Reshaping a nanobody against a peptidase M15C domain-containing protein

The surface this nanobody covers on its target, a peptidase M15C domain-containing protein, is made of short strands and loops, with a helix at one edge. Nonpolar side chains lie there among charged residues and exposed backbone. Nothing here has been measured: all structures and binding effects are a model's predictions.

Target sequence: MTQQKIVHAKVVQGRPVILSPSYADIEKFYGSAGGKLASSGRAILPFAFPLAWDTSQRLLSFSCHTFVAKSLTSIYAEAAKHYGEKEFRRLRLDLFGGCFNHRPMRGGTALSTHSWGVAVDHDPQRNQLRWGRDRAAFAQPAYDVWWRIVEAHGAFSLGRAKNYDWMHFQFVKP

Starting nanobody: QVQLVESGGGLVQAGGSLRLSCAASGSDFEILLMGWYRQAPGKQRELVAAIHDNGRIFYADSVKGRFTLSRDNAKNTVYLQMNSLKPEDTAVYYCNVVTDTQYWGQGTQVTVSS

Here is the predicted structure of the unmutated complex.
């Protein structure tokens, strides 16, 4: 018996766009939190990114959900093309705060979308969890193109959608 | 599936040179990154040098000017020429290849004596 495949992504104008689920459908769409798929993908970075918690360390790729790897790679490639490396670094879009991390949400018991490897944090120091658009760096106009690129790939900014956690974007409807 | 064959490690005096190589083989893969990481005792594995499929090369600040990464595209092989070696370059060096996932070599010891 052949099972009906869920369509996870489509190509729109050369972009690999994720058909992102609600949180309620996250396991149907992505499989188990902390499972093999959640950490088996590799997103490729356009140049070396420092780690937010230890900027002496650099990475050229990071673990993510298998389904979002191409979309993440495309997001960073497109953003690097738009800003150029120098401006991308000046804006701290290169400061990597994590992707796959199997844990509950801060302040709650529901699992973080990071548990599926479908969320990414950047520059947590200037975009702390509870900061809104009046304080978070990523709320400023310089980041509008960054967010449009992210959203064009089927991801969601928690900052733009909910006005908190501006460091975070995810391939799950908020 | 990708298989990695590393060679070229060893013991050398400070100021000396070594050349590491890593050949990737297998079926049905597109290599997006190839390069080298290293891990010294008690330290985390760190990126040393890597080349993107578009030819762009990254070097860690600690090795710039001393190490040269090159790739033979026909053979899917990268070479790391390590010149002016210092005792702090002592580590196990791991080949890393990234496709839709990542692969690691077995590691080769480089020891630089003072």
């Amino acid at each position: 018996m052949t099972q009906q495949k869920i369509v996870h992504a489509k190509v729109v104008q050369g972009r690999p766009v994720i058909l992102s689920p609600s949180y309620a459908d996250i396991e149907k769409f992505y499989g188990s939190a902390g499972g093999k798929l959640a950490s088996s993908g590799r997103a490729i970075l356009p140049f070396a990114f420092p780690l937010a918690w230890d900027t002496s360390q650099r990475l050229l790729s990071f673990s993510c959900h298998t389904f979002v790897a191409k979309s993440l790679t495309s997001i960073y490639a497109e953003a690097a093309k738009h800003y150029g490396e120098k401006e991308f670094r000046r804006l701290r879009l290169d400061l990597f705060g994590g992707c796959f991390n199997h844990r509950p949400m801060r302040g709650g018991t529901a699992l973080s979308t990071h548990s599926w490897g479908v969320a990414v944090d950047h520059d947590p120091q200037r975009n702390q969890l509870r900061w809104g658009r009046d304080r978070a760096a990523f709320a400023q106009p310089a980041y509008d193109v960054w967010w449009r690129i992210v959203e064009a790939h089927g991801a969601f900014s928690l900052g733009r959608a909910k006005n908190y956690d501006w460091m975070h974007f995810q391939f799950v409807k908020p | 599936q990708v298989q990695l064959v590393e060679s070229g490690g060893g013991l050398v005096q400070a100021g000396g040179s070594l050349r590491l190589s890593c050949a990737a083989s297998g079926s049905d893969f597109e290599i997006l990154l190839m390069g080298w990481y290293r891990q010294a005792p008690g330290k985390q594995r760190e990126l040393v040098a890597a080349i993107h499929d578009n030819g762009r090369i990254f070097y860690a600040d600690s090795v710039k000017g001393r190490f040269t990464l090159s790739r033979d595209n026909a053979k899917n092989t990268v070479y790391l020429q390590m010149n002016s070696l210092k005792p702090e370059d002592t580590a196990v060096y791991y080949c890393n290849v990234v496709t839709d996932t990542q692969y690691w070599g077995q590691g080769t010891q480089v020891t630089v004596s003072s």

Numbering runs sequentially along each chain, without an antibody scheme. At the start, binder Leu32, Leu33, Leu47, Phe58 and Val98 cover a patch formed by target Ile44, Ala48 and Leu60, with polar contacts around it. Each step alters the current lead, the best design so far, and is compared with it. Replacements always refer to the binder.

1. Problem: Binder His52, in CDR2, hydrogen-bonds to the backbone of target Leu45. True or false: His52Phe is predicted to favor binding. Solution: True, and the variant becomes the current lead. Phe52 rests against target Ile44, Pro46 and Leu60. Burying this nonpolar surface probably outweighs losing the histidine's bond and another between binder Gln44 and target Gln57.

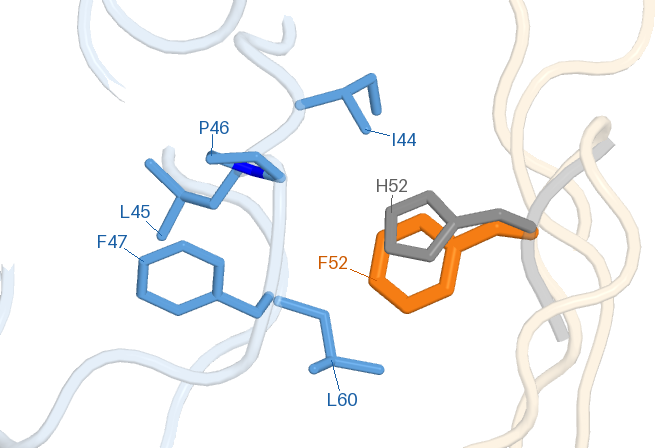
His52Phe near target Ile44, Pro46 and Leu60, with the old side chain gray, the new one orange and target residues blue. Throughout, dashed lines are the polar contacts of just the one model drawn; only those that persist from model to model count as bonds in the text.

2. Problem: Binder Phe52 now contacts target Ile44, Pro46 and Leu60. Would Phe52Met be a stronger or a weaker candidate? Solution: Much weaker, by prediction. Met52 reaches only Leu60, and a backbone hydrogen bond between binder Asp100 and target Arg42 disappears. A flexible chain seems a poor substitute for a broad ring.

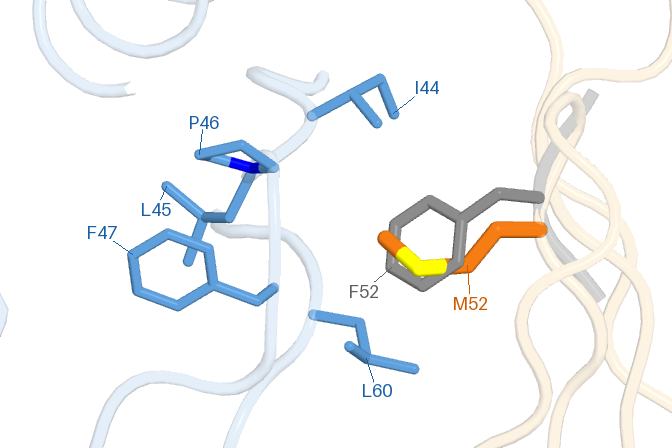
Phe52Met beside target Ile44, Pro46 and Leu60.

3. Problem: Binder Arg56, in CDR2, forms a salt bridge with Glu85 on the target's helix. Is Arg56Thr tolerated without loss of affinity? Solution: No, predicted affinity falls. Thr56 makes no lasting contact, presumably because it has neither the reach nor the positive charge to pair with the glutamate.

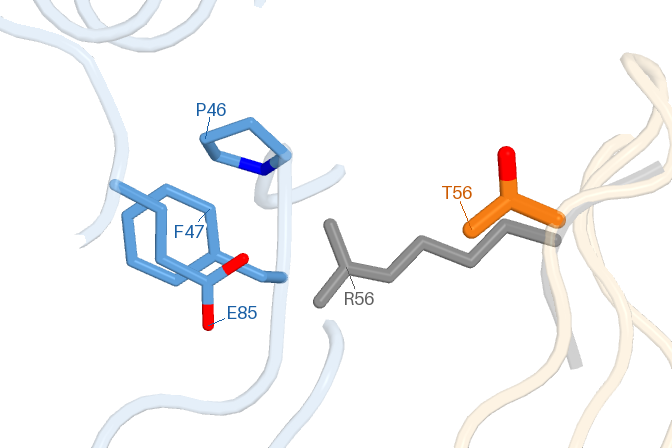
Arg56Thr with target Pro46, Phe47 and Glu85.

4. Problem: In CDR2, binder Asn54 has no steady contact, while Phe58 lies against target Ala48 and Leu60. True or false: Asn54Gly + Phe58Asp would favor binding. Solution: False; the pair is predicted to disfavor it. Gly54 makes no contact either, and Asp58 trades the ring's packing for a hydrogen bond to the backbone of target Ala48. Binder Gln44 regains target Gln57 and binder Phe52 meets target Phe47, but binder Asp100 and Thr101 lose their bonds to the target backbone. Losing the ring may be the cost, though neither replacement is tested alone.

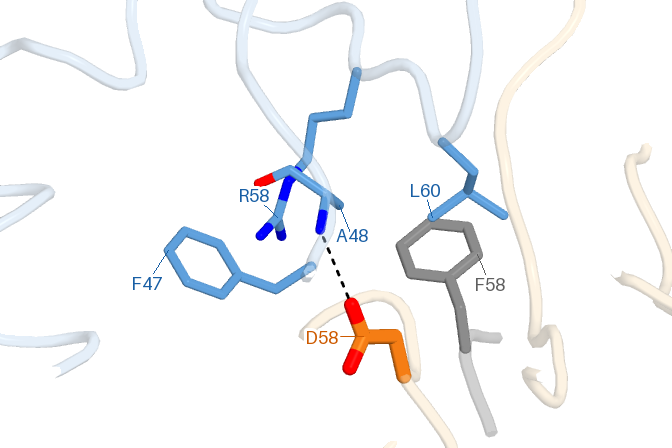
Phe58Asp near target Ala48, Arg58 and Leu60.

5. Problem: The ring of binder Phe52 spans target Ile44, Pro46 and Leu60. Would Phe52Leu make a stronger or a weaker candidate? Solution: Far weaker, the model suggests, and it finds no reliable placement for the nanobody. There are no new contacts to read, but nonpolar character alone appears insufficient at this position.

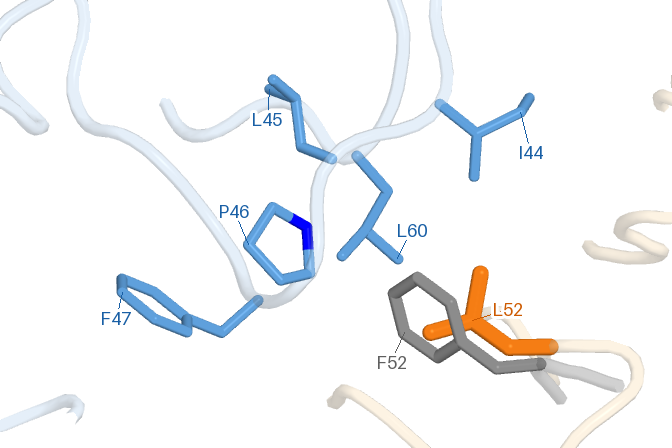
Phe52Leu with target Ile44, Pro46 and Leu60.

6. Problem: Binder Arg56 still pairs with target Glu85. Is Arg56Tyr tolerated without loss of affinity? Solution: No, computed affinity drops sharply. Tyr56 leans on target Phe47, but this aromatic contact apparently cannot repay the lost salt bridge.

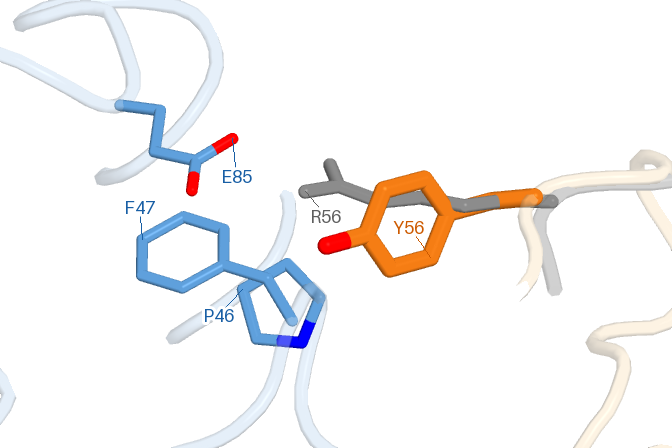
Arg56Tyr beside target Pro46, Phe47 and Glu85.

7. Problem: Binder Phe58 covers target Ala48 and Leu60. True or false: Phe58Met would favor binding. Solution: False; it is predicted to disfavor binding strongly, and the complex has no dependable arrangement. Methionine is also nonpolar, so the ring's flat, rigid shape may be what matters.

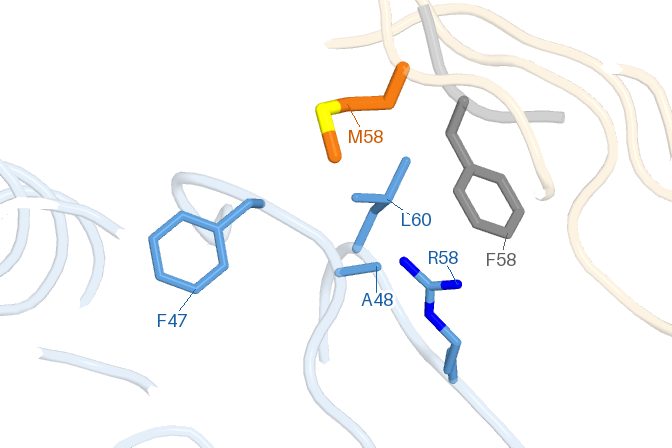
Phe58Met near target Ala48, Arg58 and Leu60.

8. Problem: Binder Phe52 sits on target Ile44, Pro46 and Leu60, and binder Asp100, in CDR3, bonds backbone to backbone with target Arg42. Would Phe52Val + Asp100Gln be a stronger or a weaker candidate? Solution: Much weaker in the prediction, with no trustworthy binding position. Shrinking residue 52 to valine could explain this, given steps 2 and 5, but the effect of Gln100 cannot be separated.

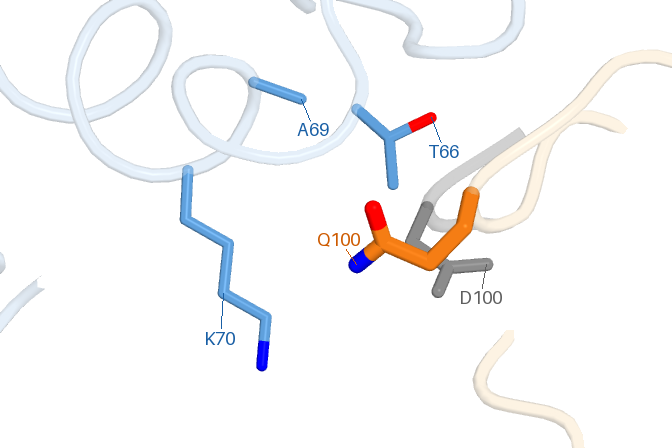
Asp100Gln with target Thr66, Ala69 and Lys70.

9. Problem: Binder Phe58 contacts target Ala48 and Leu60, and binder Gln102, in CDR3, lies against target Arg42. Is Phe58Tyr + Gln102Glu tolerated without loss of affinity? Solution: Yes, predicted affinity even improves, and both replacements join Phe52 in the current lead. Tyr58 keeps the ring's contacts and also reaches target Arg58. Glu102 stays against target Arg42 and adds a salt bridge to it, while binder Arg56 gains a hydrogen bond to the backbone of target Pro46. Keeping a ring and supplying an opposite charge both plausibly help, but their shares are unknown.

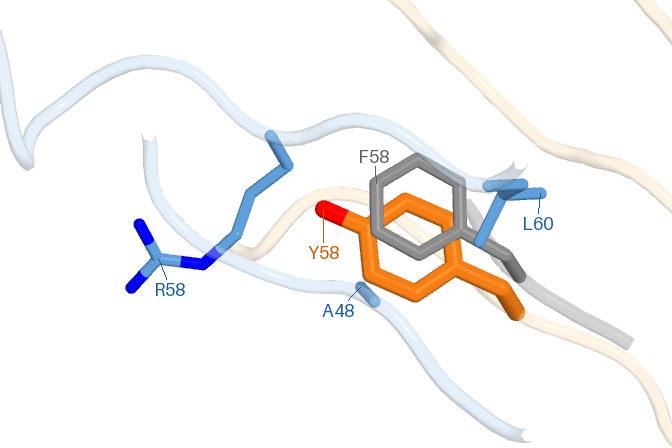
Phe58Tyr among target Ala48, Arg58 and Leu60.

10. Problem: Binder Arg56 now engages both target Glu85 and the backbone of target Pro46. True or false: in this setting, Arg56Tyr would favor binding. Solution: False; a large loss is predicted again, and this time the nanobody cannot be placed with confidence. Tyrosine cannot form the salt bridge, and the new lead apparently does not compensate.

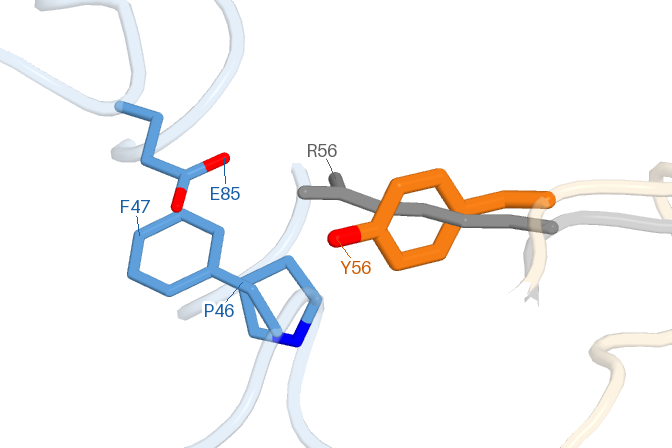
Arg56Tyr near target Pro46, Phe47 and Glu85.

11. Problem: Binder Ala50, in CDR2, only grazes target Leu60. Would Ala50Tyr be a stronger or a weaker candidate? Solution: Far weaker, as modelled. The nanobody adopts a different pose, with Tyr50 hydrogen-bonded to target Lys70 and resting on target Thr73. The original interface probably has no room for so large a side chain.

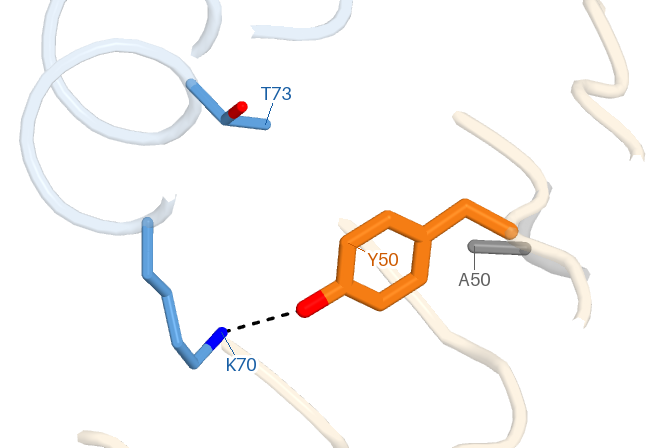
Ala50Tyr with target Lys70 and Thr73, the old binder laid onto the new pose.

12. Problem: Binder Leu33, in CDR1, contacts target Ile44 and Leu60, which binder Phe52 also touches along with target Pro46. Is Leu33Arg + Phe52Leu tolerated without loss of affinity? Solution: No, expected affinity falls steeply, and no convincing complex emerges. A charge on this nonpolar patch looks costly, but Phe52Leu alone does similar damage in step 5, so little can be concluded about Arg33.

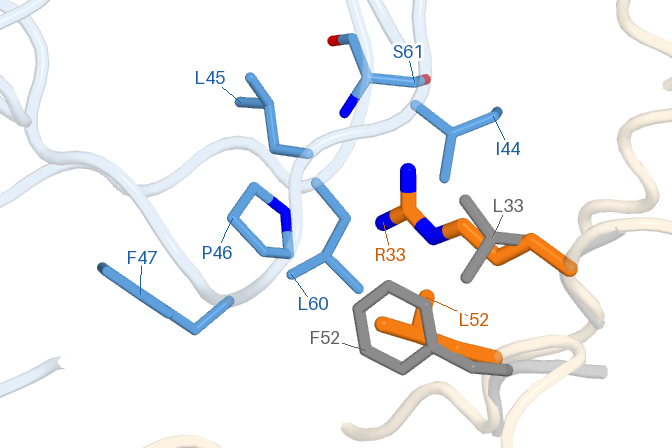
Leu33Arg + Phe52Leu near target Ile44, Pro46 and Leu60, the variant laid onto the earlier design's pose.

13. Problem: Binder Phe52 meets target Ile44, Pro46 and Leu60 through nonpolar contact. True or false: Phe52Tyr would favor binding. Solution: True, by prediction, and Tyr52 passes into the current lead. Its ring lies against target Ile44, Leu45 and Leu60, and it hydrogen-bonds to the backbone of target Leu45 and Phe47. Tyrosine seems to unite the packing of phenylalanine with the backbone bonding of the original histidine.

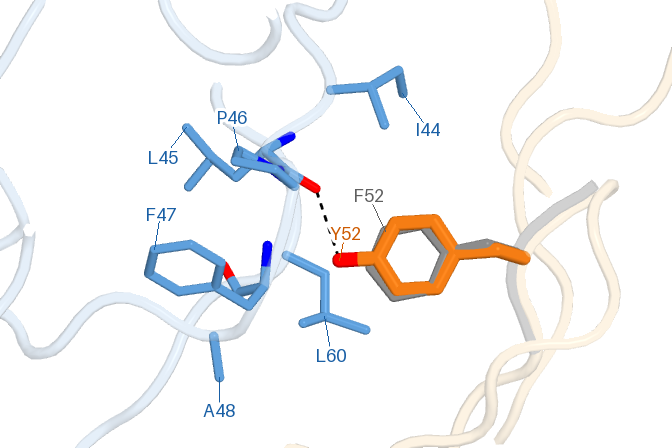
Phe52Tyr among target Ile44, Leu45, Phe47 and Leu60.

14. Problem: Binder Arg56 engages target Pro46 and Glu85, and binder Tyr58 covers target Ala48, Arg58 and Leu60. Would Arg56Met + Tyr58Leu be a stronger or a weaker candidate? Solution: Much weaker, according to the model, which settles on no reliable pose. A charge and a ring vanish together, and steps 3 and 7 suggest that either loss could hurt.

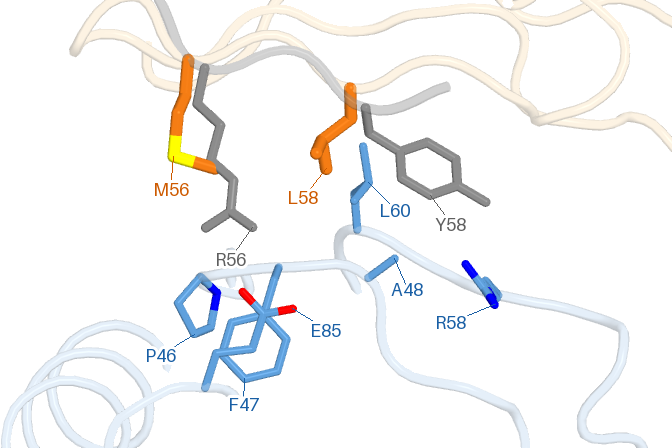
Arg56Met + Tyr58Leu with target Pro46, Ala48, Arg58, Leu60 and Glu85.

15. Problem: Binder Tyr52 contacts target Ile44, Leu45 and Leu60 and bonds to the backbone of target Leu45 and Phe47. Is Tyr52Met tolerated without loss of affinity? Solution: No, the predicted loss is large. Met52 touches only target Pro46, so it probably suffers from both reduced packing and the missing hydrogen bonds.

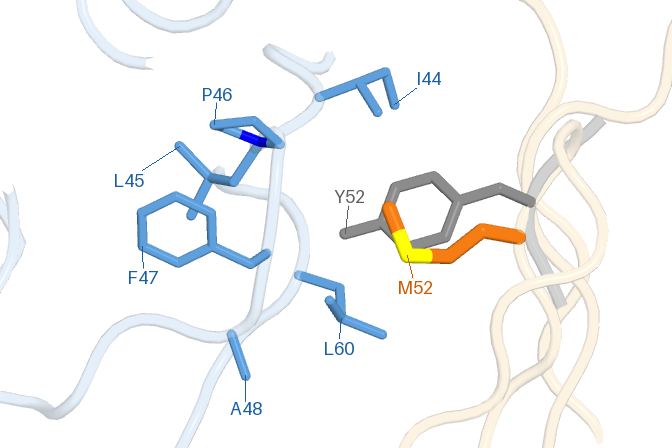
Tyr52Met beside target Ile44, Leu45, Pro46 and Leu60.

16. Problem: Binder Leu32, in CDR1, rests on target Ile44, while binder Tyr52 combines packing with bonds to the Leu45 and Phe47 backbone of the target. True or false: Leu32Met + Tyr52Arg would favor binding. Solution: False; the pair is predicted to disfavor it. Met32 keeps the Ile44 contact. Arg52 retains Ile44 and the Leu45 bond but loses Leu60 and Phe47, and binder Arg56 releases target Pro46. The surviving bond may explain a milder loss than with Met52, although the part played by Met32 is not isolated.

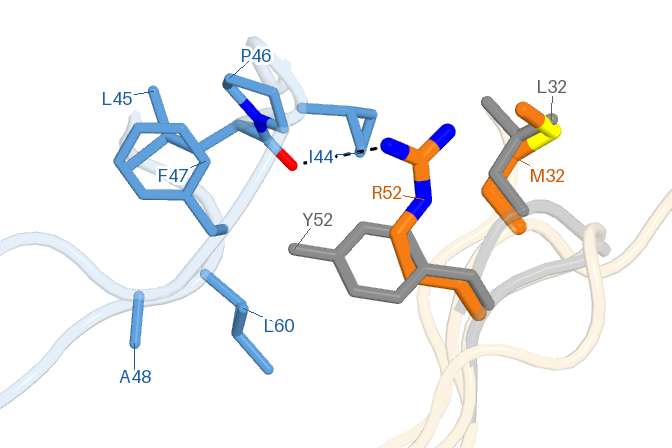
Leu32Met + Tyr52Arg near target Ile44, Leu45, Phe47 and Leu60.

17. Problem: Binder Tyr52 lies between target Ile44, Leu45 and Leu60, bonded to the neighboring backbone. Would Tyr52Gly be a stronger or a weaker candidate? Solution: Far weaker, the calculation suggests, and the nanobody's position becomes uncertain. Glycine has no side chain, so it presumably leaves both the nonpolar surface and the backbone groups without a partner.

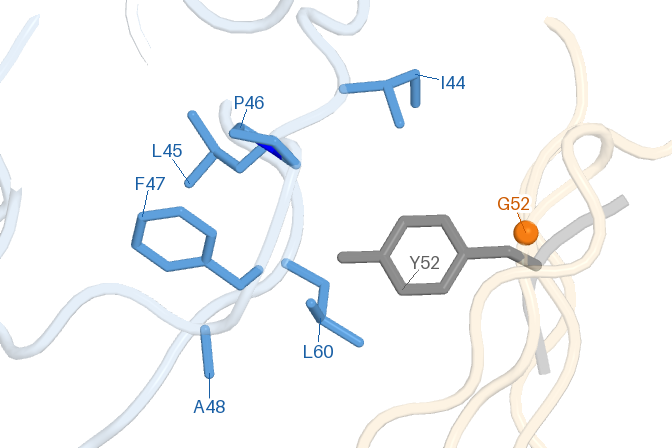
Tyr52Gly with target Ile44, Leu45, Phe47 and Leu60.

The best design is the lead from step 13, which differs from the start by His52Tyr + Phe58Tyr + Gln102Glu. It is predicted to bind far better than the starting nanobody, and its interface is modelled with confidence.

Final nanobody: QVQLVESGGGLVQAGGSLRLSCAASGSDFEILLMGWYRQAPGKQRELVAAIYDNGRIYYADSVKGRFTLSRDNAKNTVYLQMNSLKPEDTAVYYCNVVTDTEYWGQGTQVTVSS

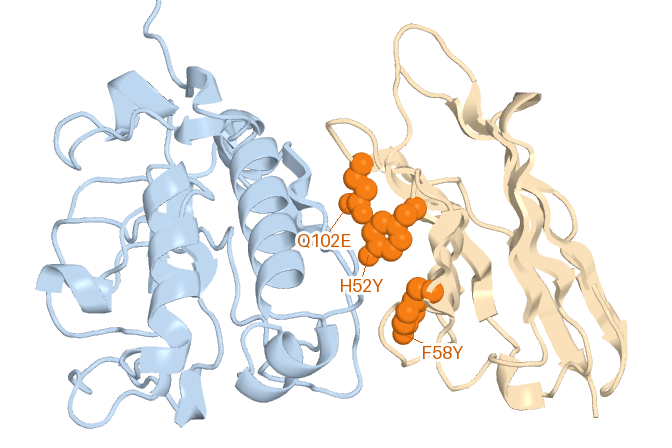
The whole final complex, with the target pale blue, the binder pale orange and side chains that differ from the start as orange spheres.

What does this target want from a binder? The predictions favor aromatic rings at binder positions 52 and 58, over the patch around target Ile44, Ala48 and Leu60. Tyrosine does best at 52, where it also bonds to exposed backbone. At 58 it is favored together with Glu102, which pairs with target Arg42. Position 56 prefers arginine, which reaches target Glu85 and the Pro46 backbone. Binder Leu32, Leu33, Leu47 and Val98 complete the nonpolar cover and Thr101 bonds to the backbone of target Ser40, though none of these is tested alone. The predictions argue against replacing either ring with a nonaromatic side chain, even a hydrophobic one, against removing the positive charge at 56, and against putting a bulky residue in place of Ala50.